User: A lone tryptophan sits among the strands of the site I am looking at on a Saccharomycetales ferroxidase.

Target: MGSMMSTRFESIASSTTGQNIPESVLNLKQDDYRRLADDTLELISTDLEDFFEDKNILDADVENSAGILTINTTKGIYVINKQPPNKQLWLSSPLSGPKRFDYLDKQWKCMRNNRKLYDILKEEVNQIFGDFQFSEEF

Starting nanobody: QVQLQESGGGLVQAGGSLRLSCAASGSISRILAAGWYRQAPGKEREFVAAITSSGRTIYADSVKGRFTISRDNAKNTVYLQMNSLKPEDTAVYYCAVVVDRSSIERYWGQGTQVTVSS

Co-folded model of the target and the binder:
């Protein structure tokens, strides 16, 4: 259980054999991952659709299709997509850059700094639009 | 490495048309989402149009009915057809693309000038 130099984490996407996957990720079954990931993307999409409608925001949009969630904003395009081989969600943020999340302790947590996807999105959506809350934590 | 090549800008008289192109090259699987933004002198960059991975399009009110965003997935290229141009459309136009390659990556073009004379 030696301390790994950080170089191995950058190759996770190219090394999809499962041999470098943390044990907590190995315990999550693919069917459970799919359901949890799909539920998370649908929750984000629904909450943002309701928010844009409630605030009459006309220059933004959210779409959840085929495991890819896109959010169009005046600051750029967000993408959140499933990565089934790693049992992750990946975020491309126009404000904070790319982040990858494992499902740990019933939450999607960034592998680099343990920040929650929930917190990052809430903070950034509020930075762009203000006055936003998700209906649930994730 | 992904590179964006923007083209199609220039000087045009009011009522005229231009077609902007934004071609992504390099090792990419596909463009997941793309958009066009513009910035006039002394103003903040503003949204013009976007197209999603499913092909759904979104436009700013000021360009609806005049501009059409489209994409050619085989060429990894995004287009903005601009018709019925007005002096108010004068700006530097930027494409923004989100691509899928070894990871999901975001790129902005360097901008192309569109000038509409009255």

How do they meet?

Reply: Numbering each chain sequentially, the binder's CDR2 faces the target's Asp61 and Glu63, while CDR3 covers target Ile77, Val79 and Ser92. All structures and binding effects here are computed, not measured.

User: Binder Ile104 rests against target Val79, Asn81 and Ser92. Would Ile104→Leu be preferred over the starting nanobody?

Reply: Yes, it is predicted to bind better. Leucine keeps those contacts, adds target Trp90 and Leu91, and forms a backbone hydrogen bond with Ser92. Binder Ser102's backbone also bonds to target Arg100. Branching farther from the backbone probably suits this surface. This candidate becomes the parent sequence, the best so far, on which changes are built.

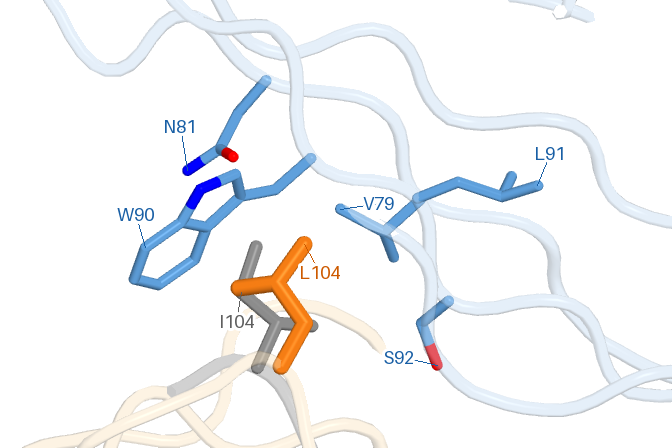
Ile104→Leu beside target Val79, Trp90 and Ser92, with the old side chain gray, the new one orange and target residues blue. These views use one predicted model apiece and draw its polar contacts as dashes; some don't hold up in repeat predictions, and the text doesn't count them.

User: Binder Ser53, in CDR2, grazes target Ile68. How does binding shift, if at all, with Ser53→Arg?

Reply: It shifts downward in the prediction. Arginine lies against Ile68, and binder Arg56 gains a salt bridge to target Glu63. However, binder Ala50 leaves target Asn72, and binder Ile58 trades target Asp61 for Asp59. The rearrangement may cost more than it gains.

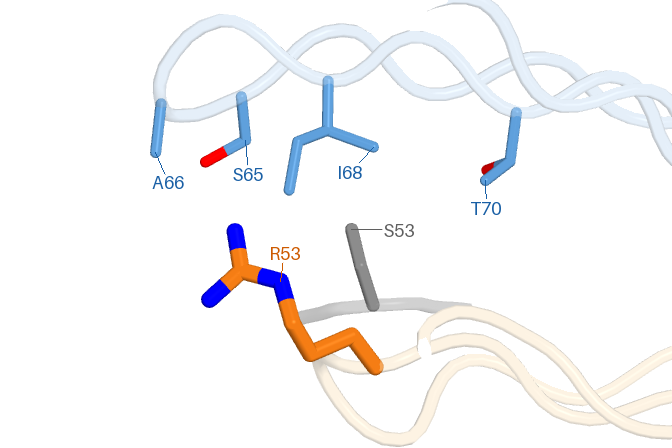
Ser53→Arg near target Ser65, Ile68 and Thr70.

User: Rate Ser53→Met, at that same light contact.

Reply: Most likely harmful to predicted binding. Methionine also settles against target Ile68, and the contacts do not explain the decline.

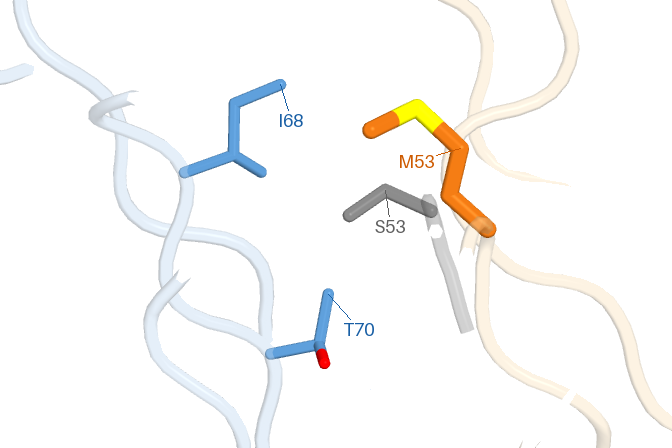
Ser53→Met near target Ile68 and Thr70.

User: Binder Arg106, in CDR3, hydrogen-bonds to target Ile77 and Ser92 and leans on Pro94. Characterise the outcome of Arg106→Trp.

Reply: Impaired binding, as modelled. Tryptophan keeps the Ile77 backbone bond and touches target Gly76 and Pro94, while binder Val98 regains a contact with Ile77. The bonds from position 106 to Ser92 vanish, and the bulky ring may fit awkwardly.

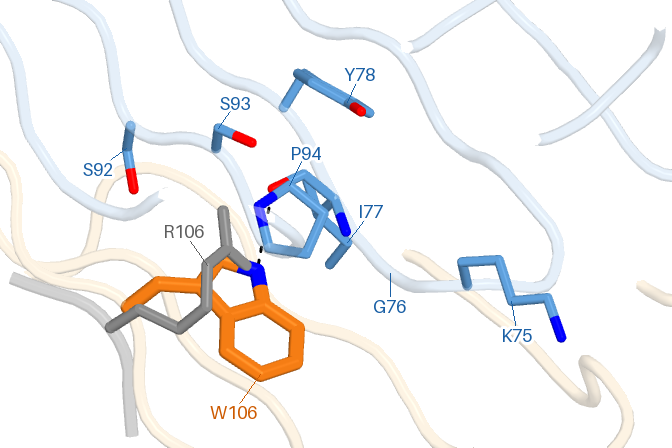
Arg106→Trp among target Gly76, Ile77, Ser92 and Pro94.

User: Classify Arg106→Lys, replacing that same arginine, as affinity-enhancing, affinity-reducing or neutral.

Reply: It is predicted to be affinity-reducing. Lysine keeps the charge but only brushes the target, without arginine's hydrogen bonds. Binder Leu104 loses its bond to target Ser92, and binder Ala50 its contact with target Asn72. A long, charged side chain without partners may be a burden here.

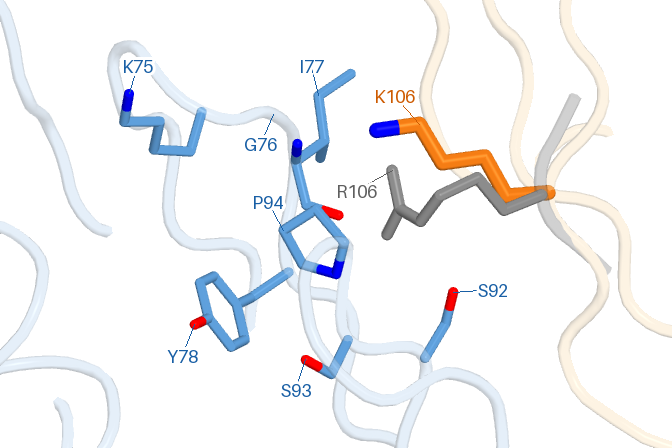
Arg106→Lys among target Lys75, Ile77, Ser92 and Pro94.

User: Back at binder Ser53, which skims target Ile68, would Ser53→Phe be preferred over the parent sequence?

Reply: No, neither is expected to bind better, so serine stays. The ring meets Ile68, while binder Ala50 loses target Asn72. Since arginine and methionine also reach Ile68, that contact alone seems to offer little.

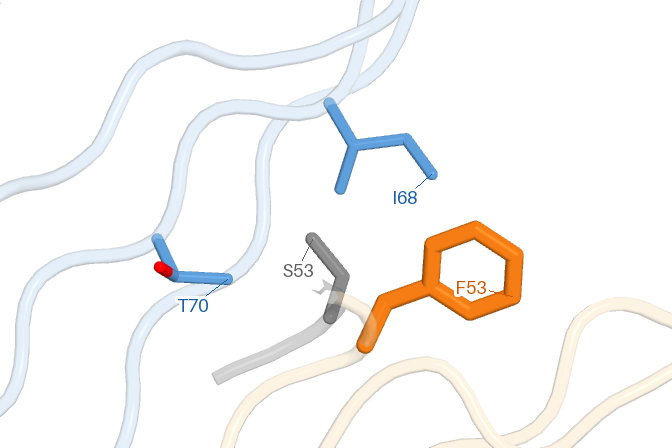
Ser53→Phe near target Ile68 and Thr70.

User: Binder Ser54 hydrogen-bonds to target Glu63. How does binding shift with Ser54→Arg?

Reply: Predicted binding shifts downward. Arginine bonds to target Ser65 instead. Despite its complementary charge, it is probably too long to meet Glu63 as serine does.

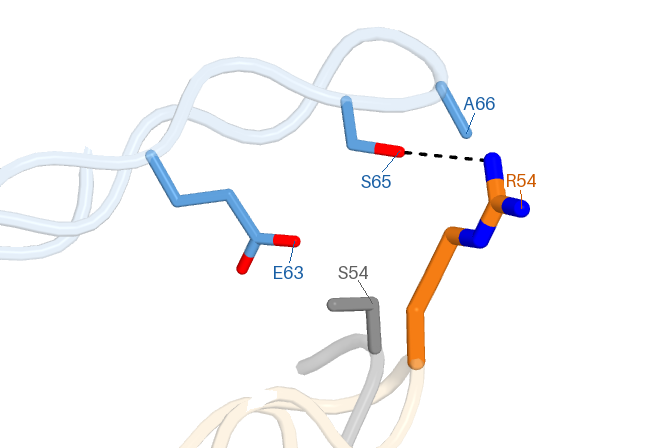
Ser54→Arg beside target Glu63, Ser65 and Ala66.

User: Binder Val98, in CDR3, sits against target Val79. Rate Val98→Leu.

Reply: Most likely very harmful, with a large drop in predicted binding. Leucine still touches Val79, but binder Ala50 loses target Asn72. The extra length may wedge the surfaces apart, though the contacts hardly explain so steep a fall.

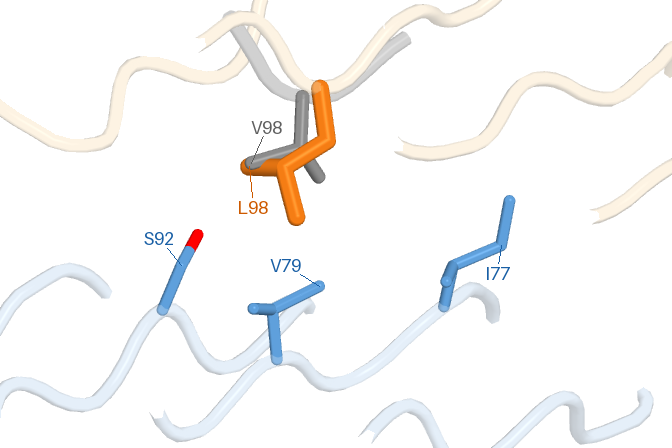
Val98→Leu beside target Ile77, Val79 and Ser92.

User: Binder Ile58, in CDR2, contacts target Asp61 and Asn72. Characterise the outcome of Ile58→His.

Reply: Improved binding is predicted. Histidine stays against Asp61 and hydrogen-bonds to the backbone of the target's Leu58. A polar ring plausibly suits this acidic edge better than a hydrocarbon. This candidate becomes the parent sequence, with Leu104 retained.

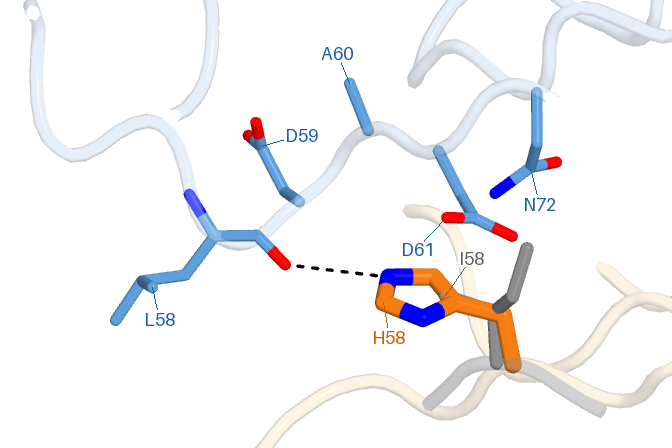
Ile58→His beside target Leu58, Asp61 and Asn72.

User: Binder Glu105, in CDR3, has no lasting contact with the target. How would you classify Glu105→Asp?

Reply: Neutral for computed affinity, so glutamate stays. Aspartate finds no steady partner either, which is probably why shortening the side chain matters little.

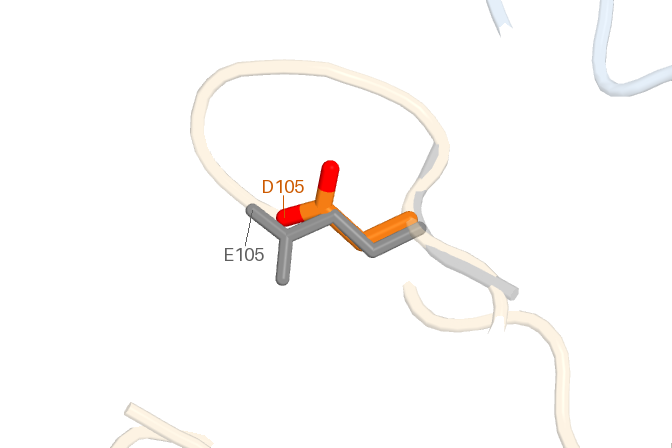
Glu105→Asp, with no target residue near enough to draw.

User: Binder Arg106 still bonds to target Ile77 and Ser92 and touches Pro94. Would Arg106→Gly be preferred over the parent sequence?

Reply: Yes, it is modelled to bind better. Glycine scarcely reaches Ser92, binder Leu104 loses its bond to that residue, and binder Ala33 eases off Ile77. In exchange, binder Tyr37 gains contact with target Thr74 and a bond to the Gly76 backbone, and binder Val98 meets Ile77. Removing the side chain may let these residues settle closer, which tryptophan and lysine may be too large to allow, although those candidates lack His58. Gly106 joins the parent sequence.

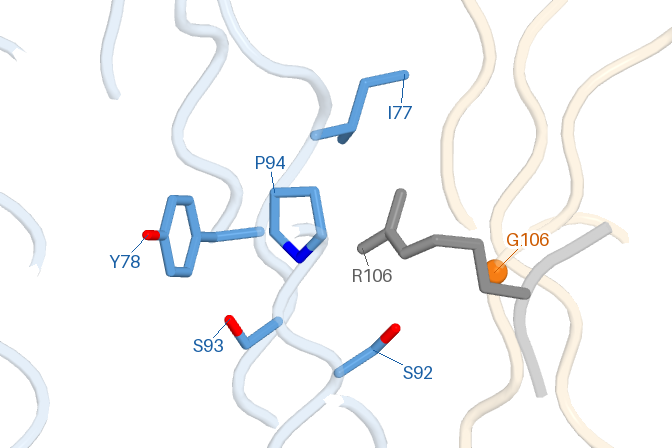
Arg106→Gly near target Ile77, Ser92 and Pro94.

User: Binder Ala33, in CDR1, now only brushes target Thr70, Ile77 and Val79. Does binding shift with Ala33→Val?

Reply: It is predicted to shift downward. Valine presses against all three, and binder Asp61 gains contact with target Leu58. The added contact may amount to crowding.

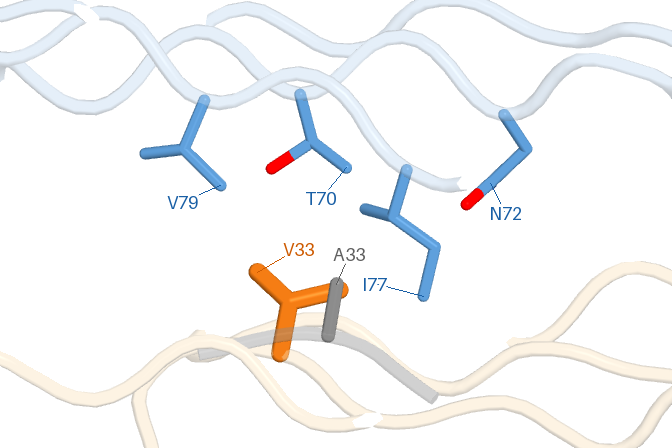
Ala33→Val beside target Thr70, Ile77 and Val79.

User: Binder Arg101, in CDR3, makes glancing contact with target Trp90. Rate Arg101→Val.

Reply: Most likely neutral for predicted binding, so arginine stays. Valine has no persistent target contact, suggesting that the original one contributes little.

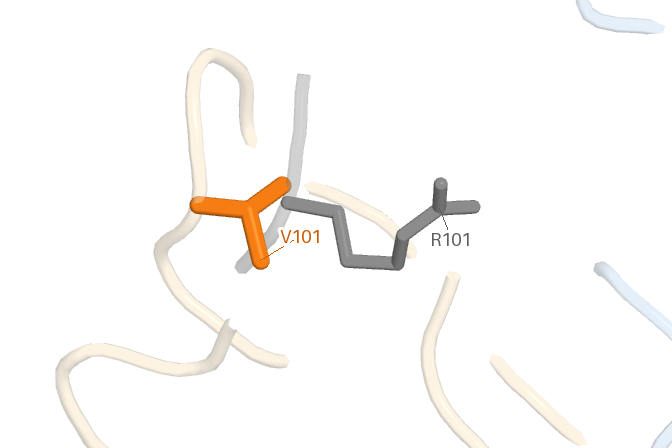
Arg101→Val, with no target residue within drawing range.

User: Binder Ser102 bonds through its backbone to target Arg100. Characterise the outcome of Ser102→Leu.

Reply: Essentially unchanged binding, as computed, and the change is not kept. The bond persists, presumably because it does not depend on the side chain.

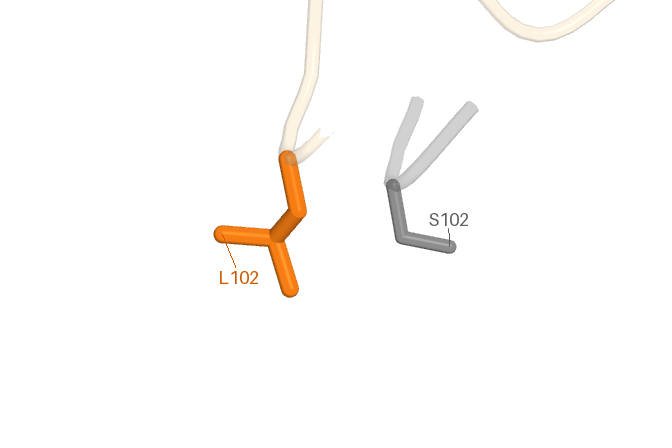
Ser102→Leu, shown without target residues.

User: Binder Arg56, in CDR2, forms a salt bridge with target Asp61 and lies against Glu63. Classify Arg56→Glu.

Reply: Affinity-reducing, by prediction. The salt bridge disappears and glutamate sits against Glu63, so repulsion probably replaces attraction.

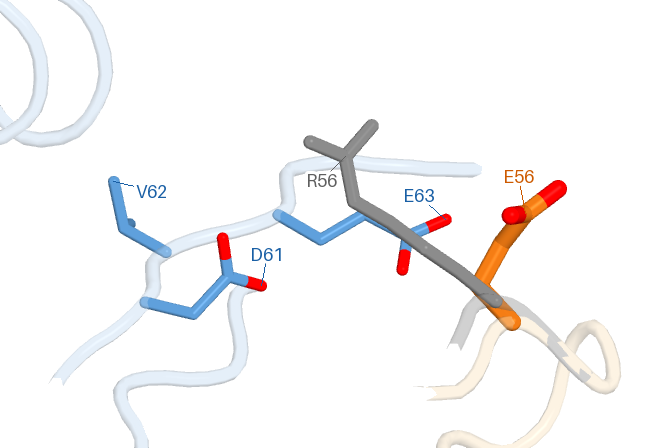
Arg56→Glu beside target Asp61, Val62 and Glu63.

User: At binder Ser102, with its backbone bond to target Arg100, would Ser102→Thr be preferred over the parent sequence?

Reply: No, neither is predicted to bind better, so serine stays. Threonine keeps the bond just as leucine does, again suggesting that the backbone does the work.

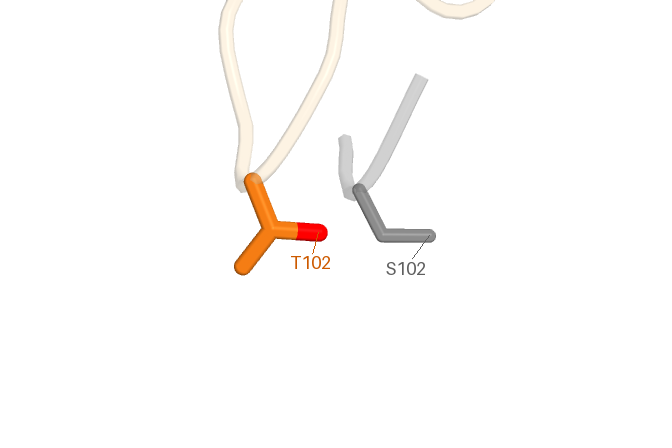
Ser102→Thr, shown without target residues.

User: Which candidate is best overall?

Reply: The one combining Ile104→Leu, Ile58→His and Arg106→Gly. It is predicted to bind far better than the starting nanobody, and its interface is modelled with confidence.

Sequence: QVQLQESGGGLVQAGGSLRLSCAASGSISRILAAGWYRQAPGKEREFVAAITSSGRTHYADSVKGRFTISRDNAKNTVYLQMNSLKPEDTAVYYCAVVVDRSSLEGYWGQGTQVTVSS

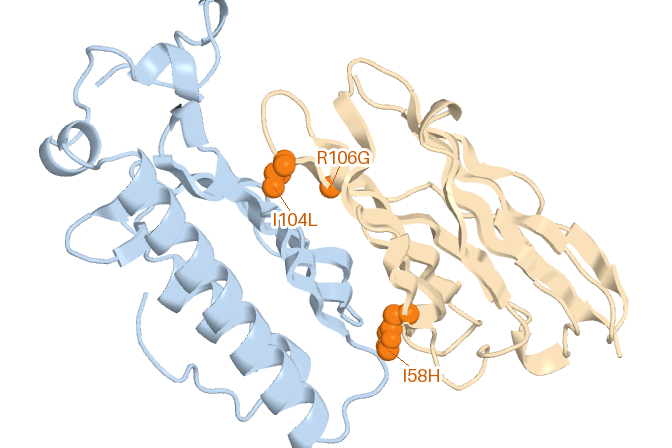
The whole final complex, with the target pale blue, the binder pale orange and side chains that differ from the start as orange spheres.

User: What does this target want from a binder?

Reply: The predictions favor closely fitted hydrophobic side chains over the strands: leucine at binder position 104, spanning target Val79 and Trp90, and valine at binder position 98, against target Ile77 and Val79.

Along the acidic edge, they favor hydrogen-bond donors and a well-placed positive charge. Binder Thr52 and Ser54 bond to target Glu63, binder Arg56 pairs with target Asp61, and binder His58 bonds to the backbone of target Leu58 and Ala60. Glycine is favored at binder position 106, perhaps because it lets framework Tyr37 bond to the target backbone at Gly76 as well as Thr73.

On the binder, they disfavor extra bulk at 33 and especially 98, arginine or methionine at 53, arginine at 54, a negative charge at 56, and lysine or tryptophan at 106. The changes at 101, 102 and 105 make little predicted difference.